# Side-chain swaps in a nanobody against Death-on-curing protein

The target is Death-on-curing protein from Alphaproteobacteria.

Target sequence: MDEPAIQGRPYVNPPLQAVLDLHGELLAEHGGAPGIRDPGALEASLARPYQLIAYGDERLTIFDLGAAVCASVCRNHPFVDGNKRAAFVALGLVLGLNGFELDAAEREAADIILAFAAGTLTEEALRDWVANHAFDIG

Starting nanobody, numbered sequentially along its chain: EVQLVESGGGLVQPGRSLTLSCAASGFTFEDYLGGWYRQAPGKQRELVAAIVNGLIGYADSVKGRFTISRDNAKNSIYLQMNSLRPEDTALYYCAAYSYLSDLDDYWGQGTQVTVSS

This is the structural model for those sequences.
Amino acid sequence: MDEPAIQGRPYVNPPLQAVLDLHGELLAEHGGAPGIRDPGALEASLARPYQLIAYGDERLTIFDLGAAVCASVCRNHPFVDGNKRAAFVALGLVLGLNGFELDAAEREAADIILAFAAGTLTEEALRDWVANHAFDIG
Amino acid sequence: EVQLVESGGGLVQPGRSLTLSCAASGFTFEDYLGGWYRQAPGKQRELVAAIVNGLIGYADSVKGRFTISRDNAKNSIYLQMNSLRPEDTALYYCAAYSYLSDLDDYWGQGTQVTVSS
Repeated sequence: MDEPAIQGRPYVNPPLQAVLDLHGELLAEHGGAPGIRDPGALEASLARPYQLIAYGDERLTIFDLGAAVCASVCRNHPFVDGNKRAAFVALGLVLGLNGFELDAAEREAADIILAFAAGTLTEEALRDWVANHAFDIG
Repeated sequence: EVQLVESGGGLVQPGRSLTLSCAASGFTFEDYLGGWYRQAPGKQRELVAAIVNGLIGYADSVKGRFTISRDNAKNSIYLQMNSLRPEDTALYYCAAYSYLSDLDDYWGQGTQVTVSS
């Protein structure tokens, strides 16, 4: 069985437990109500990169996968609280595990995710923002 | 007490203009995304415009005709609606969305805009 790959490299997906642990840390740092509202929704959101890779689009990039996970967490609301922050953390994990890092002010990233969640930014525009602010950590 | 209060709605003829206002109390609006949504009878609520910091977005149906703005000193957002059309008829809602918490999203009661000849 072939390992999932993107642009000729093995793809590494964020582990579920890593997202759960970081979500807990986000709540400890800035508050919010604890709990998972829908654990199946979280699993489905983190599975999104595998679904996209399975369709075999040669133009697919790590930035598409990061944006898709971020968008899925925002839409699916798997946690009771802190879903936008969890979406950003999940985006960061997709990038970091696959050799990229965001070069953007924390406030700018928060504003972009908030605009997406409110419906003023498409998933395509979110992906473009990610691509324009990510750099290879080689 | 947290509140968003819309004002400025009314009955106008096509081609005319209206300005909607939304004043917030009980929280600092600057830290939130501010948005205008509308719902026509029998239709789903839809985004009209939103502003967060310097980022502004509009629904395609209103681009070039509507302008959202924010006045942080008055803890308010506004919607300038020009070249109004009958299809703009709806109940217009002000909303505030928090990045940090999904439980701190707020909505106003709405102000009616009716565009009719």

Every structure and binding outcome here is a computed prediction, and none comes from an experiment.

## Around target Leu114, Ala118 and Thr120

Binder Tyr97, in CDR3, only grazes target Leu114. Does Y97L improve binding to the target?

Prediction: Yes, modelled binding improves, and this mutant becomes the parent sequence for further swaps. Leu97 rests against target Ala118, whose small, nonpolar side chain may suit a compact aliphatic partner better than a bulky phenol.

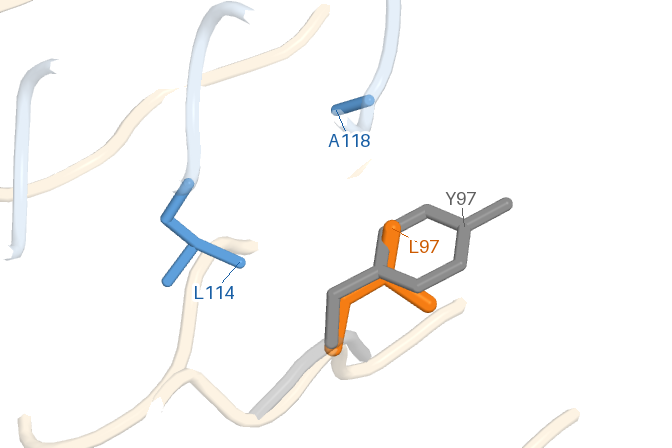
Y97L beside target Leu114 and Ala118, with the old side chain gray, the new one orange and target residues blue. Each close-up shows one of several predicted models, with close polar atoms joined by dashes; a bond that most other predictions lack is treated as absent in the text.

Binder Gly57, in CDR2, brushes target Thr120, while binder Leu97 meets target Ala118. Should I expect G57L/L97F to boost binding?

Prediction: No, expect a steep decline. Phe97 still meets Ala118, and Leu57 reaches target Thr120 and Leu121. Binder Leu33 and Ala50 gain contacts, but binder Leu47 leaves target Gly119, and binder Leu55 leaves target Asp111 and Ile112. The added bulk may shift how the nanobody sits, though neither swap can be blamed alone.

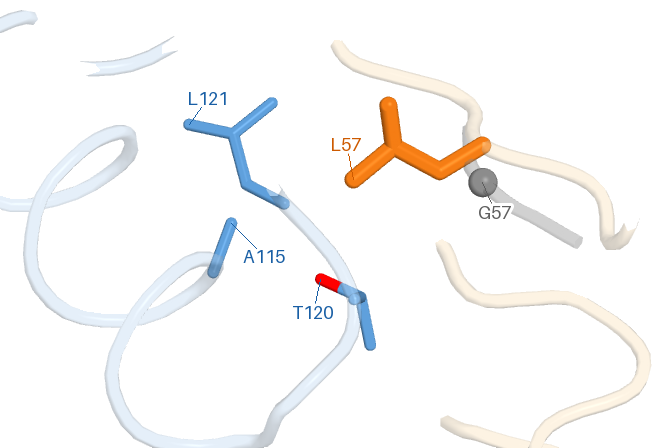
G57L with target Ala115, Thr120 and Leu121.

Binder Leu33, in CDR1, lies against target Leu114 and Ala118, and binder Leu103, in CDR3, against target Asp81. Is L33V/L103F a gain-of-affinity change?

Prediction: No, it sharply reduces predicted affinity. No reliable bound arrangement emerges, so contacts cannot explain the loss. Valine might fall short of the nonpolar patch, or phenylalanine might crowd the target loop.

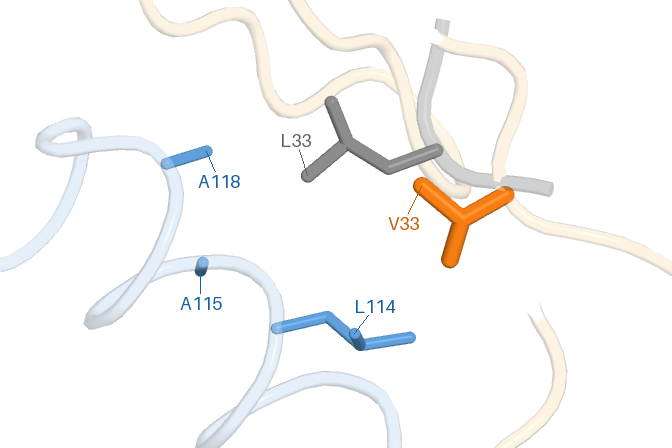
L33V with target Leu114, Ala115 and Ala118.

## CDR2 and target Asp111

Binder Asn53, in CDR2, hydrogen-bonds to target Arg107 and Asp111, while binder Leu33 covers target Leu114 and Ala118. Does L33D/N53Q confer improved recognition of the target?

Prediction: No, computed recognition is much worse. This mutant cannot be placed on the target with confidence. Burying aspartate's charge against nonpolar side chains would plausibly be costly, but the pair does not separate that effect from the longer amide at position 53.

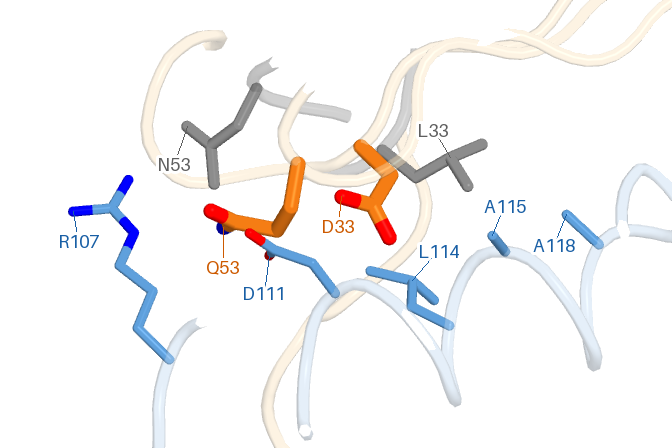
L33D/N53Q overlaid on the parent's pose, with target Arg107, Asp111, Leu114 and Ala118.

Besides making those hydrogen bonds, the small amide of binder Asn53 nestles against target Asp111. Does N53W improve binding to the target?

Prediction: No, it makes predicted binding far worse. Trp53 touches Asp111 but keeps neither hydrogen bond, and binder framework residue Tyr37 loses its bond to the backbone of target Ala118. A large indole seems a poor substitute for an amide beside charged partners.

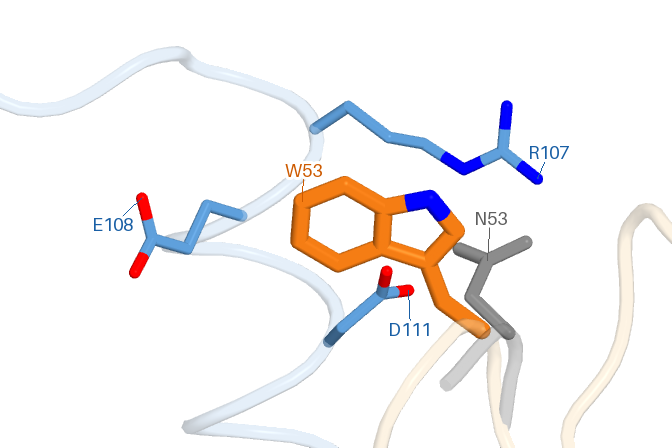
N53W with target Arg107, Glu108 and Asp111.

## CDR3 and the target loop at Asp81

Binder Asp102 hydrogen-bonds to the backbone of target Gly82 and Asn83 and to the Asn83 side chain, and forms a salt bridge with target Lys84. It also touches target His77 and bonds through its backbone to target Asp81, despite their like charges. Should I expect D102Q to boost binding?

Prediction: No, expect a decline. Gln102 trades this network for a hydrogen bond to the backbone of target Val80. The carboxylate's interactions apparently outweigh any repulsion from Asp81.

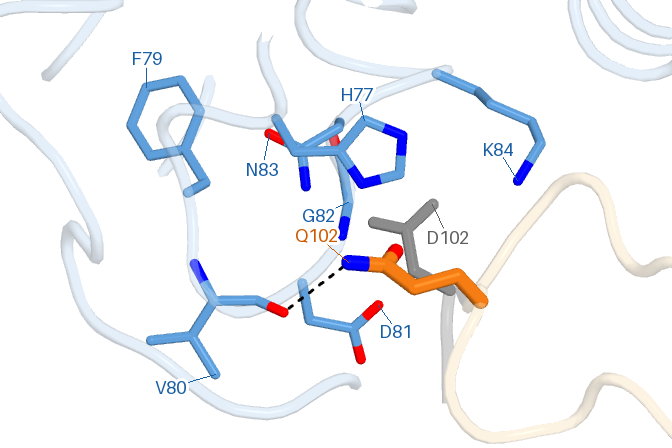
D102Q with target His77 and the stretch from Phe79 to Lys84.

## The target helix from Asp111 to Ala118

Binder Leu33 presents a branched aliphatic side chain to target Leu114 and Ala118. Is L33F a gain-of-affinity substitution?

Prediction: No, computed affinity falls a long way. Phe33 keeps both partners and adds target Ala115 and Thr120, so lost contacts are not the explanation. The ring may be too large or rigid for a space that suits leucine.

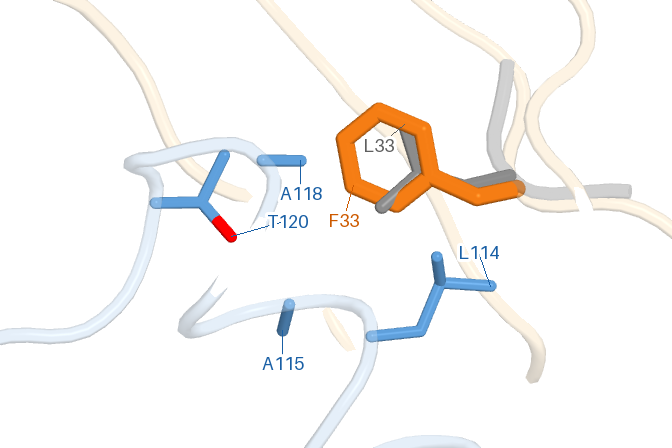
L33F with target Leu114, Ala115, Ala118 and Thr120.

Binder Val52, in CDR2, sits against target Asp111. Does V52Y confer improved recognition of the target?

Prediction: No, modelled recognition worsens. Tyr52 gains a hydrogen bond to Asp111 and reaches target Leu114, but binder Leu55 comes away from target Asp111 and Ile112. The larger residue probably makes its contacts at its neighbour's expense.

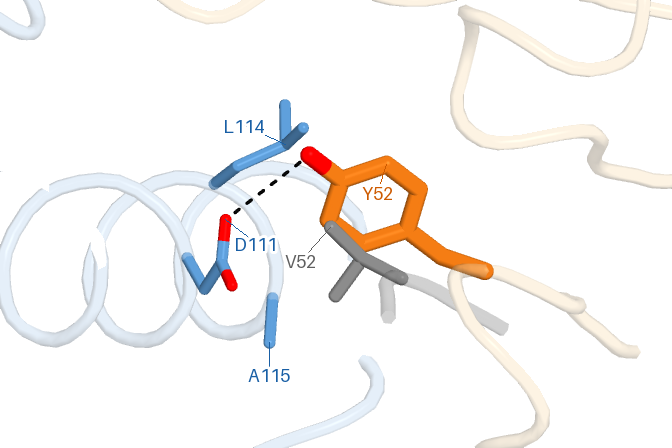
V52Y with target Asp111, Leu114 and Ala115.

## CDR3 near target His30 and Arg85

Binder Ser101 makes a hydrogen bond to target Asp81. Does S101Y improve binding to the target?

Prediction: No, binding is predicted to be much weaker. Tyr101 extends to target His30, Gly31 and Gly32, bonding to the His30 backbone. The bond to Asp81 disappears, and binder Asp102 no longer packs against target Asn83. Tyrosine likely holds its hydroxyl too far out to do serine's job.

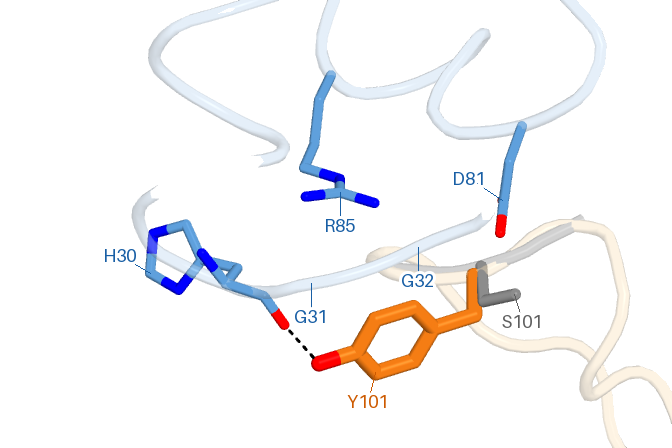
S101Y with target His30, Gly31, Gly32 and Asp81.

Binder Leu100 lies along target Arg85 and hydrogen-bonds to it through its own backbone. Should I expect L100Y to boost binding?

Prediction: Yes, a boost is expected, and Tyr100 joins Leu97 in the parent sequence. Tyrosine makes the same kinds of contact, so these alone do not explain the gain. One plausible reason is that an aromatic face pairs well with arginine's flat, positively charged group.

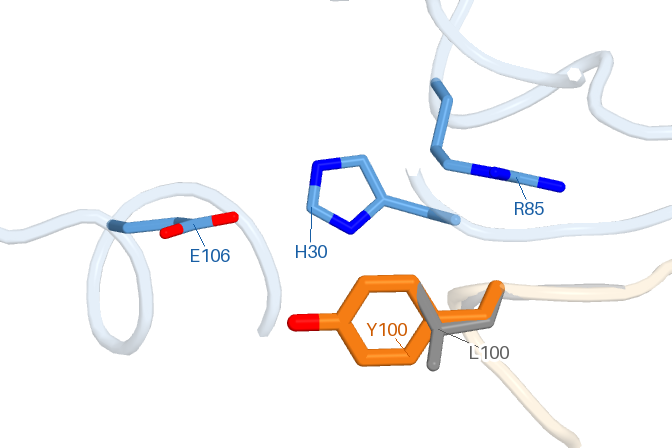
L100Y with target His30, Arg85 and Glu106.

Binder Gly34, in CDR1, has no lasting contact with the target, while binder Tyr100 rests on target Arg85. Is G34A/Y100L a gain-of-affinity change?

Prediction: No, it reduces modelled affinity. Ala34 finds no stable partner, and Leu100 retains the packing and backbone bond to Arg85. Undoing the favorable tyrosine swap could account for the decline, which leaves alanine's own effect unknown.

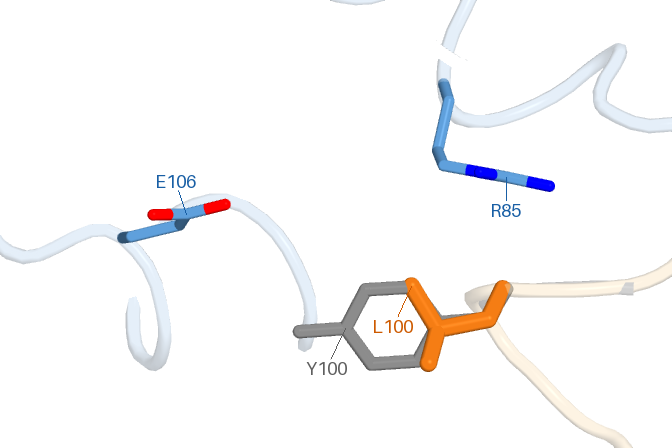
Y100L with target Arg85 and Glu106.

Binder Gly57 scarcely reaches target Thr120, whereas binder Tyr100 both packs against target Arg85 and bonds to it. Does G57L/Y100H confer improved recognition of the target?

Prediction: No, predicted recognition worsens greatly. His100 keeps only the backbone bond. Leu57 again meets target Thr120 and Leu121, and binder Leu47 again loses target Gly119. The repetition suggests that position 57 has little spare room, although G57L is not tested alone and reduced packing on Arg85 may contribute.

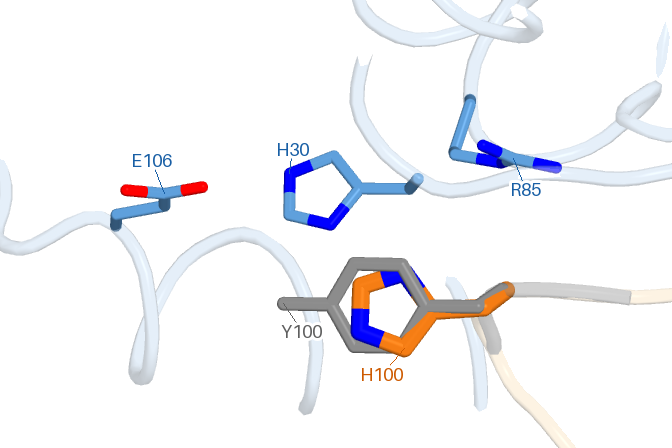
Y100H with target His30, Arg85 and Glu106.

## Contacts at target Asp111 and Lys84

Binder Asn53 links target Arg107 and Asp111 through hydrogen bonds. Does N53Q on its own improve binding to the target?

Prediction: No, it makes computed binding worse. Gln53 touches Asp111 without either bond, probably because the extra methylene misplaces the amide. The larger fall with L33D/N53Q suggests that Asp33 adds harm of its own, though the parent sequences differ.

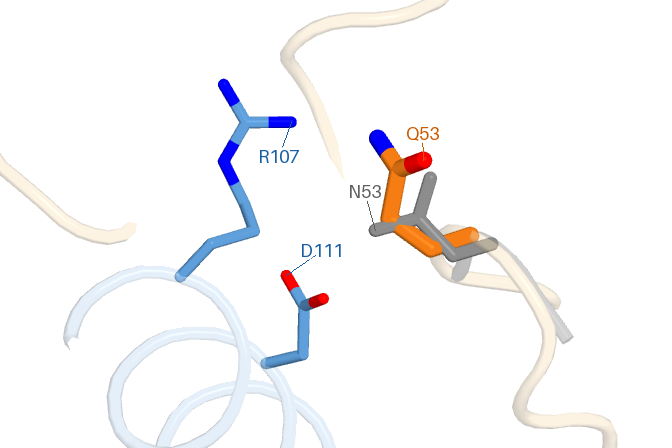
N53Q with target Arg107 and Asp111.

Binder Leu55, in CDR2, contacts target Asp111 and Ile112, while binder Asp102 holds its polar network from target Asp81 to Lys84. Should I expect L55M/D102Y to boost binding?

Prediction: No, expect weaker binding. Met55 keeps leucine's partners. Tyr102 lies against target Val80 and Asp81 and retains the backbone bond to Asp81, but the remaining network is gone. Binder Val52 gains target Ala115, while binder Tyr37, Leu97 and Leu103 lose contacts. Judging by D102Q, the missing carboxylate is a likely cause, but methionine's share is unresolved.

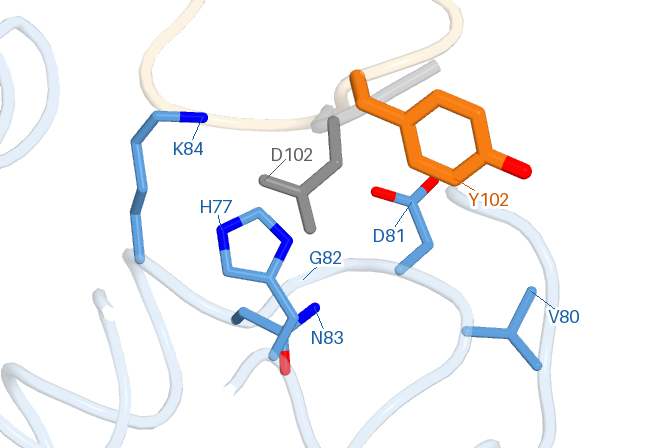
D102Y with target His77 and the stretch from Val80 to Lys84.

## CDR3 along target Asp81, Lys84 and Arg85

Binder Tyr99 fits among target Lys84, Arg85, Ala110 and Ile113, and binder Tyr100 engages target Arg85. Is Y99L/Y100R a gain-of-affinity change?

Prediction: No, predicted affinity drops substantially. Leu99 keeps those partners and adds target Leu114, but Arg100 only skims target His30, Asp81 and Arg85, without the backbone bond. Binder Asp102 also loses its bond to target Gly82. Repulsion between the two arginines is plausible, as is a cost from removing the ring at position 99.

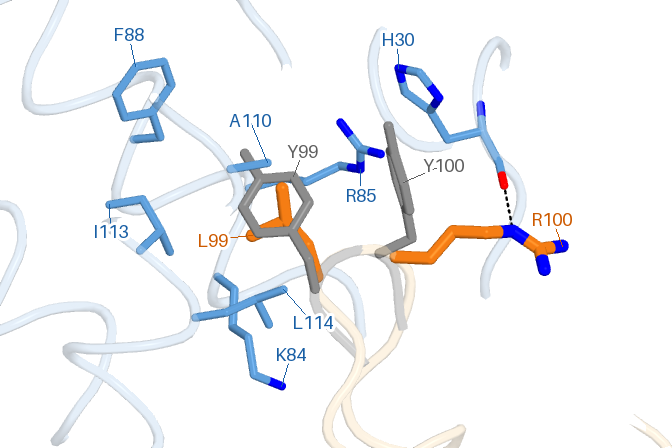
Y99L/Y100R with target His30, Lys84, Arg85, Ala110, Ile113 and Leu114.

Binder Ser101 offers a short hydroxyl side chain to negatively charged target Asp81. Does S101R confer improved recognition of the target?

Prediction: No, recognition is expected to worsen. Arg101 lies against target Gly31, Gly32 and Asp81, but loses the hydrogen bond and forms no salt bridge. As with tyrosine here, the side chain seems too long to bond where serine does, even with a complementary charge.

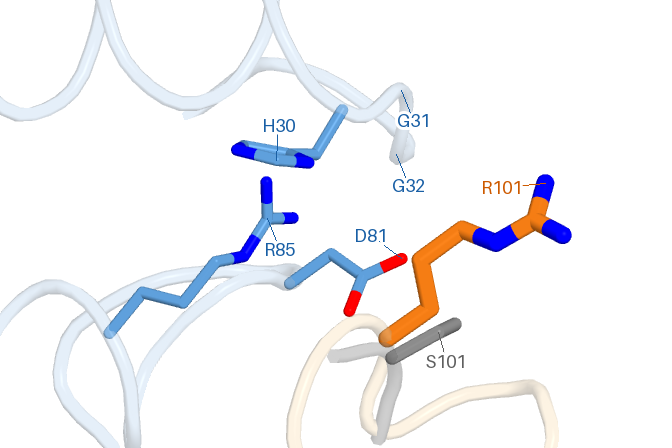
S101R with target Gly31, Gly32 and Asp81.

Neither binder Tyr32, in CDR1, nor binder Asp105, in CDR3, touches the target consistently. Does Y32R/D105E improve binding to the target?

Prediction: Yes, modelled binding improves, and both swaps enter the parent sequence. Glu105 forms a salt bridge with target Lys84, presumably helped by its extra length. Arg32 only brushes target Leu114, but neighbouring binder Asp31 now packs against target Arg107 and forms a salt bridge with it. Either new charge pair could matter, so the credit belongs to the swaps jointly.

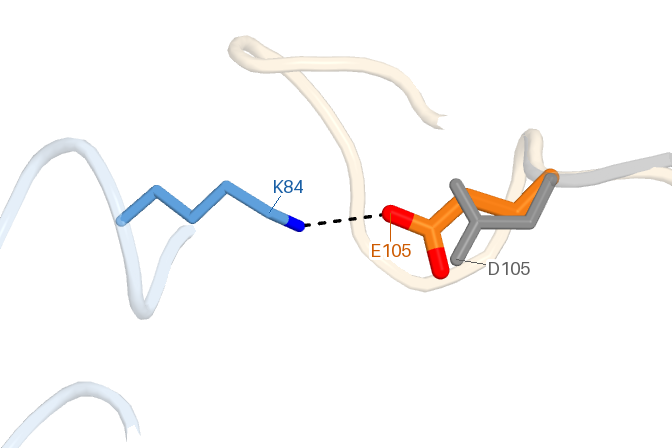
D105E with target Lys84.

## The whole interface

The best design overall carries Y32R/Y97L/L100Y/D105E and is predicted to bind far better than the starting nanobody, with a confidently modelled interface.

Final sequence: EVQLVESGGGLVQPGRSLTLSCAASGFTFEDRLGGWYRQAPGKQRELVAAIVNGLIGYADSVKGRFTISRDNAKNSIYLQMNSLRPEDTALYYCAALSYYSDLDEYWGQGTQVTVSS

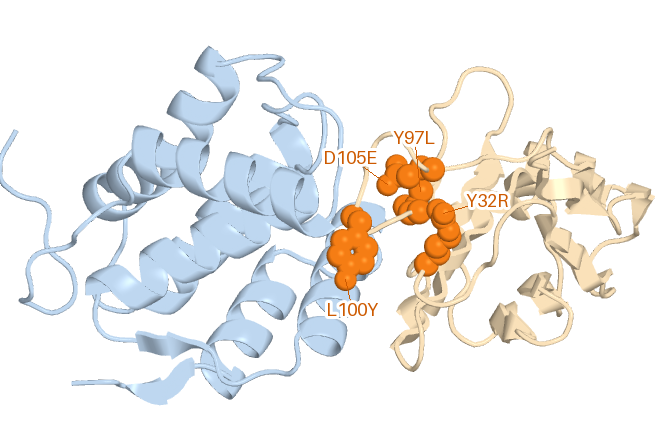
The final complex, with the target pale blue, the binder pale orange and side chains that differ from the start as orange spheres.

Along target Asp81 to Arg85, the predictions favor a CDR3 with short polar side chains at Ser101 and Asp102, tyrosine at 100, and backbone hydrogen bonds from Ser98 and Tyr100. Binder Tyr99 spans this region and the nearby helix, although its ring is not tested separately. Salt bridges from binder Glu105 and Asp31 to target Lys84 and Arg107, respectively, accompany the favored Y32R/D105E pair.

From target Asp111 to Thr120, the predictions favor moderately sized aliphatic side chains, notably binder Leu33, Val52 and Leu97, with Asn53 supplying a short amide. Binder Leu55 and framework residues Tyr37 and Leu47 complete this face.

The predictions argue against aromatic swaps at binder positions 33, 52 and 53, longer side chains at 53 and 101, and losing the carboxylate at 102. Less certainly, they disfavor bulk at 57 and positive charge at 100. Added contacts appear to be a poor trade on this target when they displace well-placed hydrogen bonds or a neighbour's packing.